Nanobody substitutions against a HicB family antitoxin

The starting design is a 124-residue nanobody, modeled with its CDR3 loop lying along a strand of a bacterial type II toxin-antitoxin system HicB family antitoxin. All structures and binding effects here are computed predictions, and none has been measured.

Target sequence: MTLIEVRNSEGVVGRCNALCYEATTPDCQCVCGGANHGAGQQRAMDNTRQMAENWIEEYARRHDLRDYHGEINPKCIQLSLFEGGA

Starting design: QVQLVESGGGSVQAGGSLRLSCAASGSIYSFSMIAWFRQAPGKGREGVAVIANMPTYADAVKGRFTISQDNAKNTLYLQMNSLKPEDTAMYYCAATDHELIRLGRRFEEYFNYWGQGTQVTVSS

Predicted structure:
Amino acid sequence: MTLIEVRNSEGVVGRCNALCYEATTPDCQCVCGGANHGAGQQRAMDNTRQMAENWIEEYARRHDLRDYHGEINPKCIQLSLFEGGA
Amino acid sequence: QVQLVESGGGSVQAGGSLRLSCAASGSIYSFSMIAWFRQAPGKGREGVAVIANMPTYADAVKGRFTISQDNAKNTLYLQMNSLKPEDTAMYYCAATDHELIRLGRRFEEYFNYWGQGTQVTVSS
Repeated sequence: MTLIEVRNSEGVVGRCNALCYEATTPDCQCVCGGANHGAGQQRAMDNTRQMAENWIEEYARRHDLRDYHGEINPKCIQLSLFEGGA
Repeated sequence: QVQLVESGGGSVQAGGSLRLSCAASGSIYSFSMIAWFRQAPGKGREGVAVIANMPTYADAVKGRFTISQDNAKNTLYLQMNSLKPEDTAMYYCAATDHELIRLGRRFEEYFNYWGQGTQVTVSS
């Protein structure tokens, strides 16, 4: 399943999904920067829950992206059930 | 298209139990996230329990409330035990069917389907 997408006016410009967390090869080009590579679905979801915003900012910086936003799988959201606003 | 209808609210004395139900209608059998929220008079609406990957609970209800779902019946449940007067609130069922949701929003904003609520009143 897709864990993260980075989008701008041109569409999807970055992604992390099963091609990464179920990978058997050494190369990783996804938004996670390699952190989810070969980690399996559950660990990748846990990592994404904690790190998605940092990874998205770093990915955008490396690719010189402007006017972008991140989207995340709801199963990876930090579930602060209070206003957590931030 | 999706409608959520809560039931099971009522009045109970402190220490009692209630079981809330949320029936989904329409053609959608899977939500990416389903939850119970509550709102006490004069307060903001707050999350109580959610299922996205596994059940997660607000600290105030851990060990007392249990969220569960029956996908065959399209129904979400909230078992509420050891009820306290501070649990008095309007309880809402909420869901989203979006595969991905945009970051930077408050938790409540991720839900695009809401029930009309069921009142729970816990007296001393």

Numbering runs sequentially along each chain, with no antibody scheme. In CDR3, binder Ile101 and Leu103 form backbone hydrogen bonds with target Ile72 and Gly70, flanking binder Arg102, which rests against target His69. Binder Leu100 lies across the target's strands. Binder Met33 in CDR1, several CDR2 residues and Phe107 in CDR3 meet the target's helical stretch from Pro74 to Leu81. Each step modifies the working design, meaning the best so far, and is compared with it.

Step 1. L100Y replaces the CDR3 leucine that sits against target Thr2, Glu5, Glu71, Ile72 and Asn73. Looking at L100Y, the predicted binding verdict is strongly unfavorable. The variant cannot be placed reliably on the target, so its contacts are unknown. A long, rigid aromatic ring may not fit where leucine does. Leu100 stays.

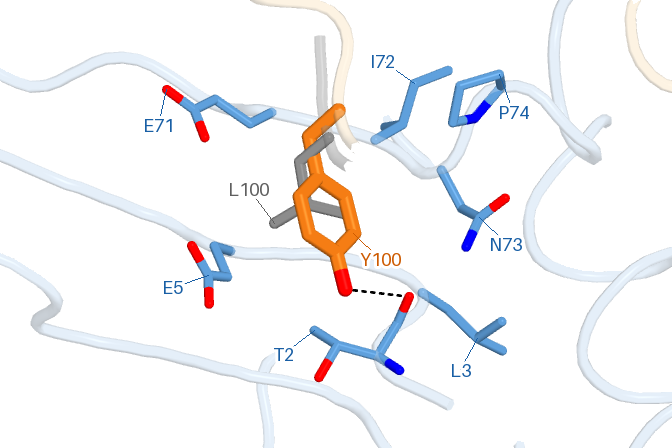
L100Y near target Thr2, Glu5, Glu71, Ile72 and Asn73, with the old side chain gray, the new one orange and target residues blue. The close-ups each come from a single predicted structure, whose polar contacts are dashed; only those that persist from model to model count as bonds in the text.

Step 2. S32M lengthens a CDR1 serine that only grazes target Pro74. If S32M is tested, it should come out level with the working design. Methionine reaches both Pro74 and Lys75, but the added contact brings no predicted gain, perhaps because it lies at the rim of the interface. Ser32 stays.

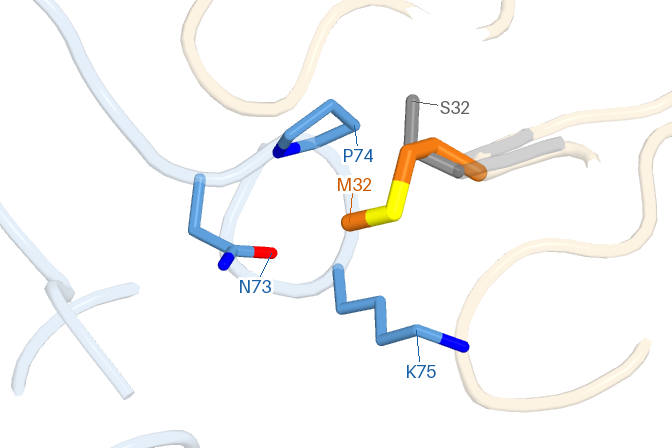
S32M beside target Asn73, Pro74 and Lys75.

Step 3. I101L changes the CDR3 isoleucine that bonds through its backbone to target Ile72 and leans on Pro74 and Ile77. The short version for I101L: likely better binding. Leucine keeps the same bond and the same neighbors, so the contacts do not explain the gain, though its different branching might fit this nonpolar patch more comfortably. Leu101 enters the working design.

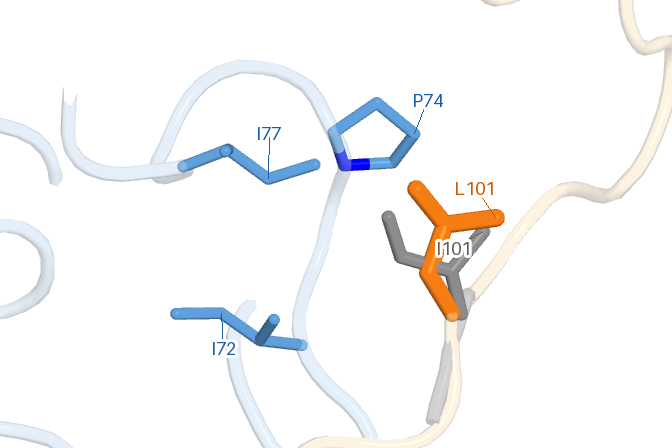
I101L with target Ile72, Pro74 and Ile77.

Step 4. A52G+T96I+L101I+F107L alters CDR2 and CDR3 together. Beforehand, Ala52 rests on target Pro74, Thr96 has no consistent partner, Leu101 contacts Ile72, Pro74 and Ile77, and Phe107 lies against Leu81 and Phe82. Looking at this set, the predicted binding verdict is favorable. Leu107 now nestles among target Pro74, Ile77, Gln78 and Leu81. Gly52 skims Lys75 and Gln78, Ile96 skims Pro74, and the restored Ile101 keeps its backbone bond while lying against Ile72 and Pro74. Binder Met33 gains Lys75 and Gln78, and binder Val50 gains Gln78. Smaller side chains at 52 and 107 may let the helix settle closer, but no single substitution can be credited. All four are carried forward.

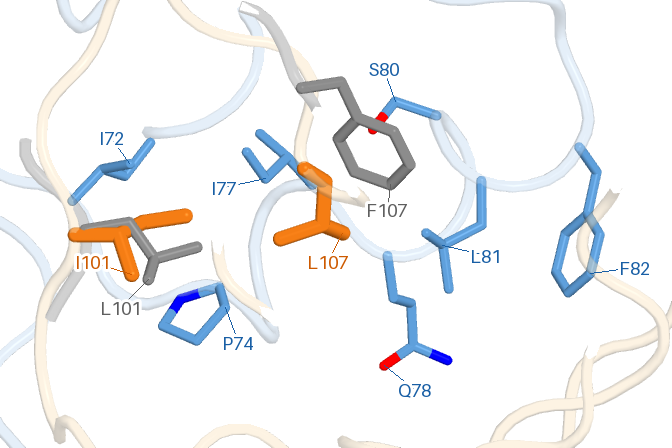
L101I and F107L with target Ile72, Pro74, Ile77, Gln78, Leu81 and Phe82.

Step 5. P55T replaces a CDR2 proline that makes no lasting contact with the target. If P55T is tested, it should come out even with the working design. Threonine finds no partner either, and neighboring binder Thr56 loses its contact with target Phe82, apparently at little cost. Pro55 stays.

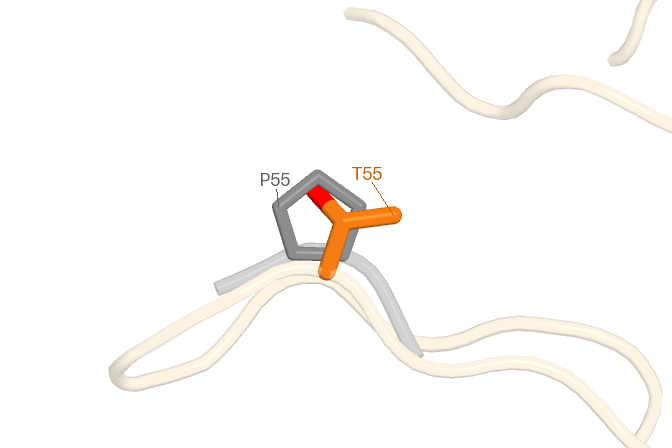
P55T, with no target residue near enough to draw.

Step 6. L100S puts a small polar side chain in place of the leucine spanning target Thr2, Glu5 and Glu71 through Asn73. The short version for L100S: likely much worse binding. Serine hydrogen-bonds to Glu71 but gives up the broad packing. Binder Leu103 also loses target Ala52, and binder Leu107 loses Pro74. Although this patch is largely polar, the inference is that covering its side-chain carbons with a well-fitted nonpolar group is worth more than the new bond. Leu100 stays.

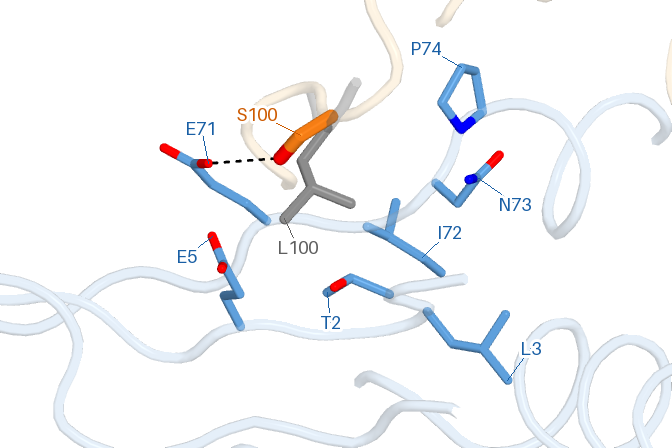
L100S among target Thr2, Glu5, Glu71, Ile72 and Asn73.

Step 7. G52P+Y57H+L100D+R102P changes two CDR2 residues with light contacts, Gly52 at target Lys75 and Gln78 and Tyr57 at Phe82. It also changes Leu100 on its strand patch and Arg102 against target His69. Looking at this combination, the predicted binding verdict is strongly unfavorable. No dependable bound arrangement emerges. Aspartate would bring negative charge near target Glu5 and Glu71, and proline at 102 could distort the backbone that pairs with the target strand, but the effects cannot be separated. None is kept.

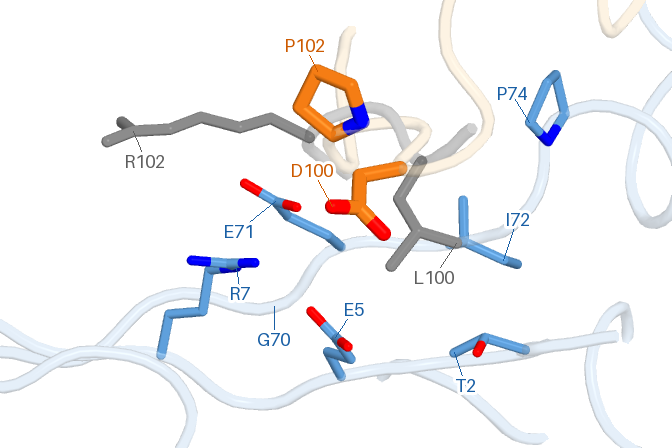
L100D and R102P, with the variant laid onto the earlier design's pose near target Glu5, Gly70, Glu71 and Ile72.

Step 8. N53F+T56K+Y57L+R106K falls mostly in CDR2. Asn53 hydrogen-bonds to target Gln42, touches Met45 and makes a backbone hydrogen bond with Gln78. Thr56 bonds to Gln78 and rests on Phe82, while Tyr57 and CDR3 Arg106 brush Phe82 and Gly85 respectively. If this set is tested, it should come out level with the working design. Phe53 trades the Gln42 bond for packing against Gln41, Gln42, Met45 and Lys75, keeping the backbone bond. Lys56 lies along Gln78 and Leu79, Leu57 still brushes Phe82, and Lys106 has no regular partner. Binder Gly52 gains a backbone bond with Gln78, while binder Met33 loses Lys75. Gains and losses may cancel, and the set is left behind.

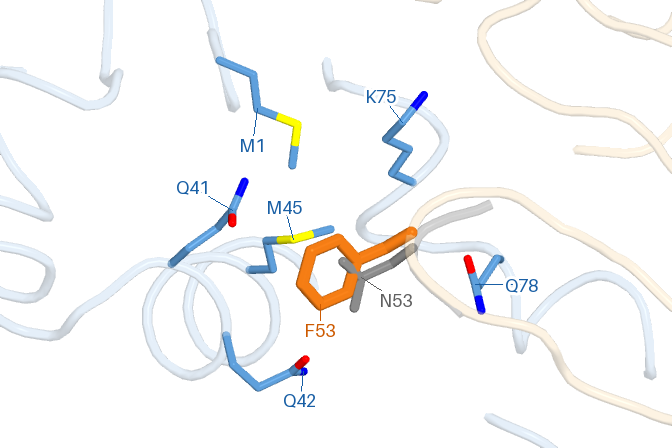
N53F with target Gln41, Gln42, Met45, Lys75 and Gln78.

Step 9. T56I+Y57R+A58D+L100V replaces Thr56, bonded to target Gln78, along with Tyr57 and Ala58; all three lie at or near target Phe82. It also shortens Leu100 on the strand patch. The short version for this set: likely much worse binding. The binder shifts on the target. Ile56 only grazes Leu79 and Glu83, and Arg57 and Asp58 hold no contact. Binder Met33 and Val50 lose Gln78, and Met33 loses Lys75, despite new contacts from binder Ser32, Val50 and Glu99. Val100 keeps leucine's partners, so the trouble may lie in placing charges beside Phe82, though a poorer fit of valine is not excluded. None is kept.

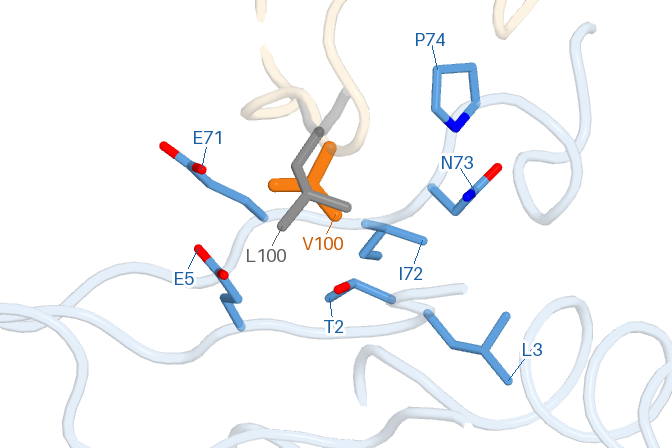
L100V against target Thr2, Glu5, Glu71, Ile72 and Asn73.

Step 10. H98N changes a CDR3 histidine at the fringe of target Pro74. Looking at H98N, the predicted binding verdict is neutral. Asparagine makes the same faint contact, suggesting that the ring contributes little. His98 stays.

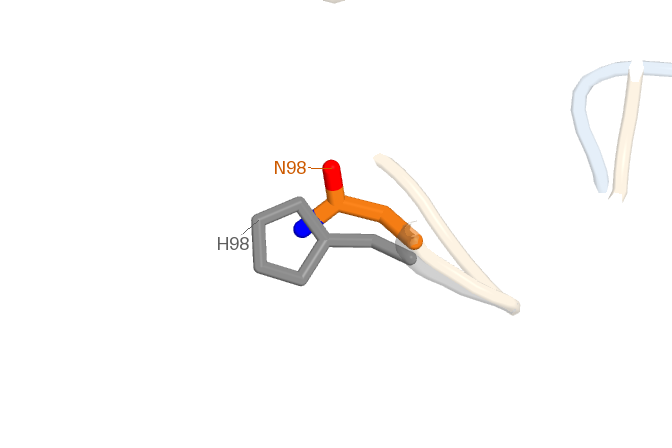
H98N, with no target residue within drawing range.

Step 11. S32G+E99S+L100G+E108F removes the Leu100 side chain from its strand patch and changes three lightly engaged residues. Ser32 is near target Pro74 and Lys75, Glu99 near Thr2 and Ile72 through Pro74, and Glu108 near Leu81. If this set is tested, it should come out far behind the working design. Gly32, Ser99 and Gly100 make only glancing contacts, and Phe108 makes none that persists. Binder Leu103 loses its backbone bond and packing with target Gly70, and binder Asn53 loses its Gln42 bond, although binder residues 101, 103 and 107 pick up other neighbors. Glycine at 100 plausibly loosens the loop, in keeping with step 6, but it is not isolated here. The working design is unchanged.

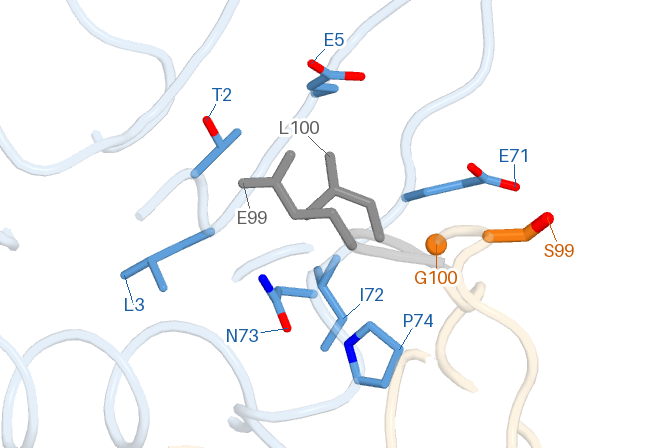
L100G and E99S near target Thr2, Glu71, Ile72, Asn73 and Pro74.

Step 12. F31Y adds a hydroxyl to a CDR1 phenylalanine with no regular target partner. The short version for F31Y: likely no change in binding. Tyrosine also stays clear of the target, which probably explains the indifference. Phe31 stays.

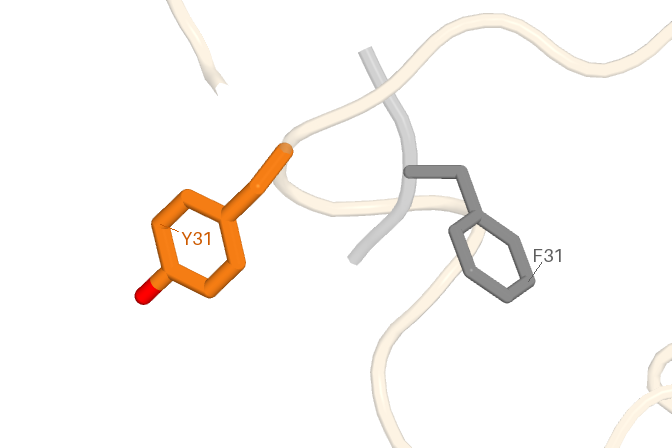
F31Y, with the old binder laid onto the new pose and no target residue near enough to draw.

Step 13. G52A+N53D+Y57S+L107I changes Gly52 near target Lys75 and Gln78, Asn53 at Gln42, Met45 and Gln78, Tyr57 near Phe82, and Leu107 among Pro74, Ile77, Gln78 and Leu81. Looking at this group, the predicted binding verdict is unfavorable. Ala52 gains packing and backbone bonds with Lys75 and Gln78. Asp53 keeps Met45 and Gln78 and reaches Lys75 but drops the Gln42 bond, while Ser57 still brushes Phe82. Ile107 retains only Ile77 and Leu81. Binder Met33, Ile101 and Leu103 lose target Lys75, Ile72 and Ala52 respectively. Thinner CDR3 packing may outweigh the gains at 52, though the cause is not isolated. None is kept.

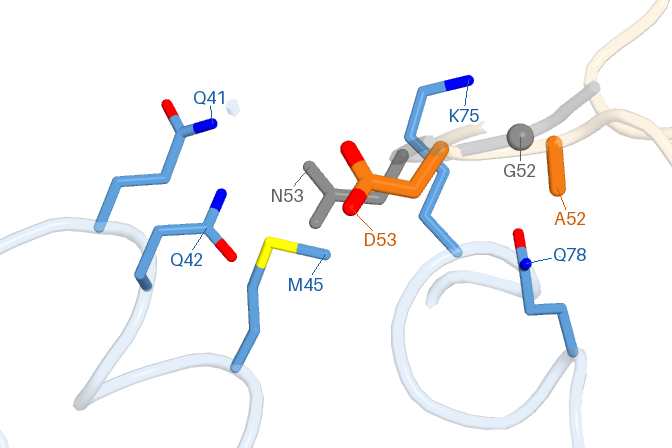
N53D and G52A with target Gln42, Met45, Lys75 and Gln78.

Step 14. N53Q lengthens the CDR2 asparagine that bonds to target Gln42 and Gln78 and touches Met45. If N53Q is tested, it should come out on a par with the working design. Glutamine keeps Met45 and the backbone bond with Gln78, adds Lys75 and loses the Gln42 bond. As in step 8, that bond looks replaceable. Asn53 stays.

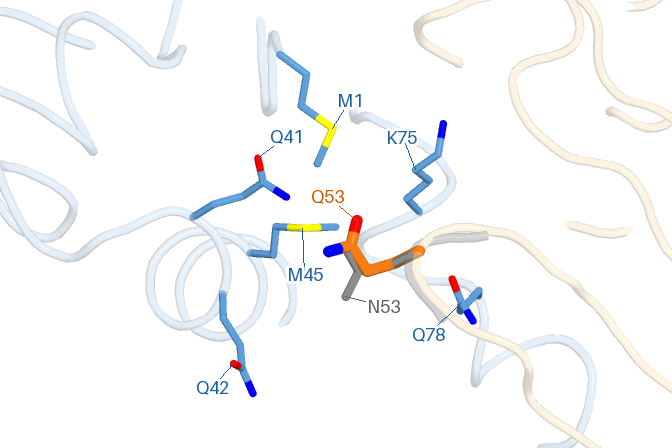
N53Q beside target Gln42, Met45, Lys75 and Gln78.

Step 15. M54E introduces a charge at a CDR2 position whose link to the target is a backbone hydrogen bond with Gln78. The short version for M54E: likely no change in binding. Glutamate preserves the bond, presumably because it does not depend on this side chain. Met54 stays.

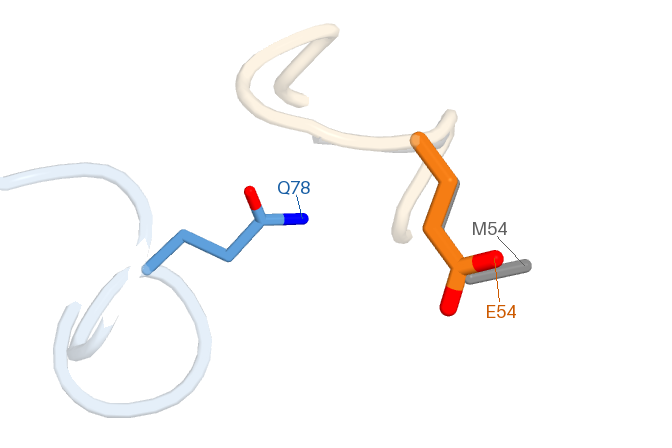
M54E next to target Gln78.

Step 16. I101R puts a long, charged side chain where isoleucine rests on target Ile72 and Pro74 and bonds to the Ile72 backbone. Looking at I101R, the predicted binding verdict is strongly unfavorable. Arginine keeps the backbone bond and Pro74 but loses the packing against Ile72. Binder Phe111 loses target Leu81, and a new bond from binder Glu99 to the target's Thr2 backbone does not compensate. This nonpolar patch, which accepts isoleucine or leucine, probably accommodates a charge poorly. Ile101 stays.

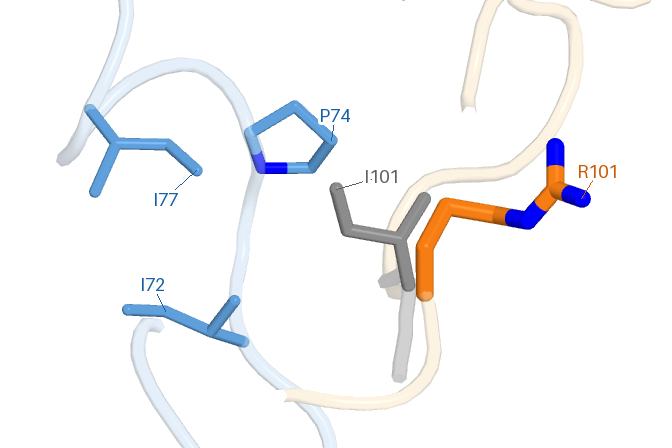
I101R against target Ile72, Pro74 and Ile77.

Step 17. V50Y+Y57D+I96G+F111D changes CDR2 Val50, which contacts target Gln78, Leu81 and Phe82, and CDR3 Phe111, which rests on Leu81. It also changes Tyr57 and Ile96, which skim Phe82 and Pro74 respectively. If this set is tested, it should come out far behind the working design. The modeling yields no trustworthy placement. Tyrosine may crowd the helix, and aspartate at 111 would put a charge beside nonpolar Leu81, but individual effects are unresolved. None is kept.

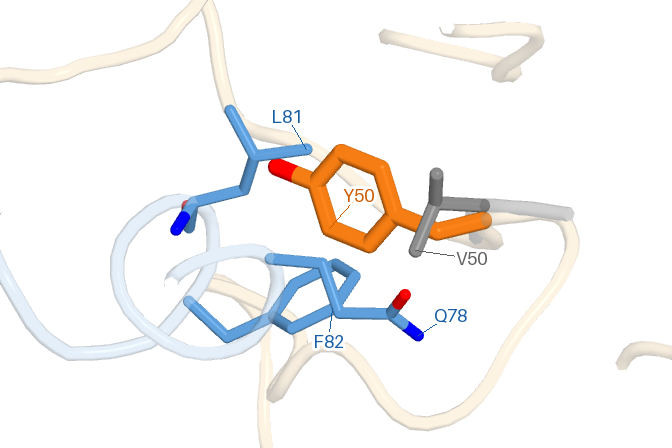
V50Y, with the variant laid onto the earlier design's pose beside target Gln78, Leu81 and Phe82.

The best design overall is the one from step 4, carrying A52G+T96I+F107L relative to the start, with position 101 back at isoleucine. It is predicted to bind far better than the starting design, and its interface is modeled with confidence.

Final design: QVQLVESGGGSVQAGGSLRLSCAASGSIYSFSMIAWFRQAPGKGREGVAVIGNMPTYADAVKGRFTISQDNAKNTLYLQMNSLKPEDTAMYYCAAIDHELIRLGRRLEEYFNYWGQGTQVTVSS

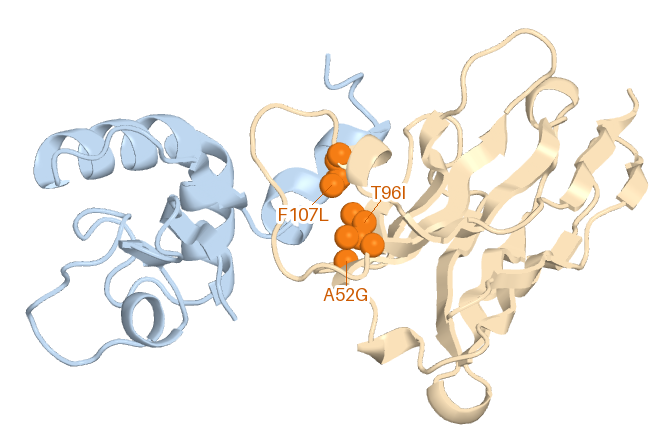
The whole final complex, with the target pale blue, the binder pale orange and side chains that differ from the start as orange spheres.

For this target, the predictions favor a CDR3 that pairs with the strand, bonding through the backbones of binder 101 and 103 to target Ile72 and Gly70, and that carries aliphatic side chains. Leucine is preferred at 100, where tyrosine and serine each fare far worse. Position 101 suits isoleucine or leucine, and Leu103 covers target Ala52, Ile56, Gly70 and Ile72.

The predictions also favor a mostly nonpolar cradle for the target helix from Pro74 to Phe82, formed by binder Met33, framework Phe37, Val50, Ala58, Leu107 and Phe111. Binder residues 53, 54 and 56 add hydrogen bonds with target Gln78. Gly52, Ile96 and Leu107 are supported only as a group. Binder positions 31, 32, 53, 54, 55 and 98 tolerate the single substitutions tried, without predicted gain.

The changes to avoid are a bulky aromatic or small polar residue at 100 and a positive charge at 101. With less certainty, since they appear only in combinations, so are glycine or aspartate at 100, proline within the paired CDR3 segment, and new charge or bulk facing target Leu81 and Phe82.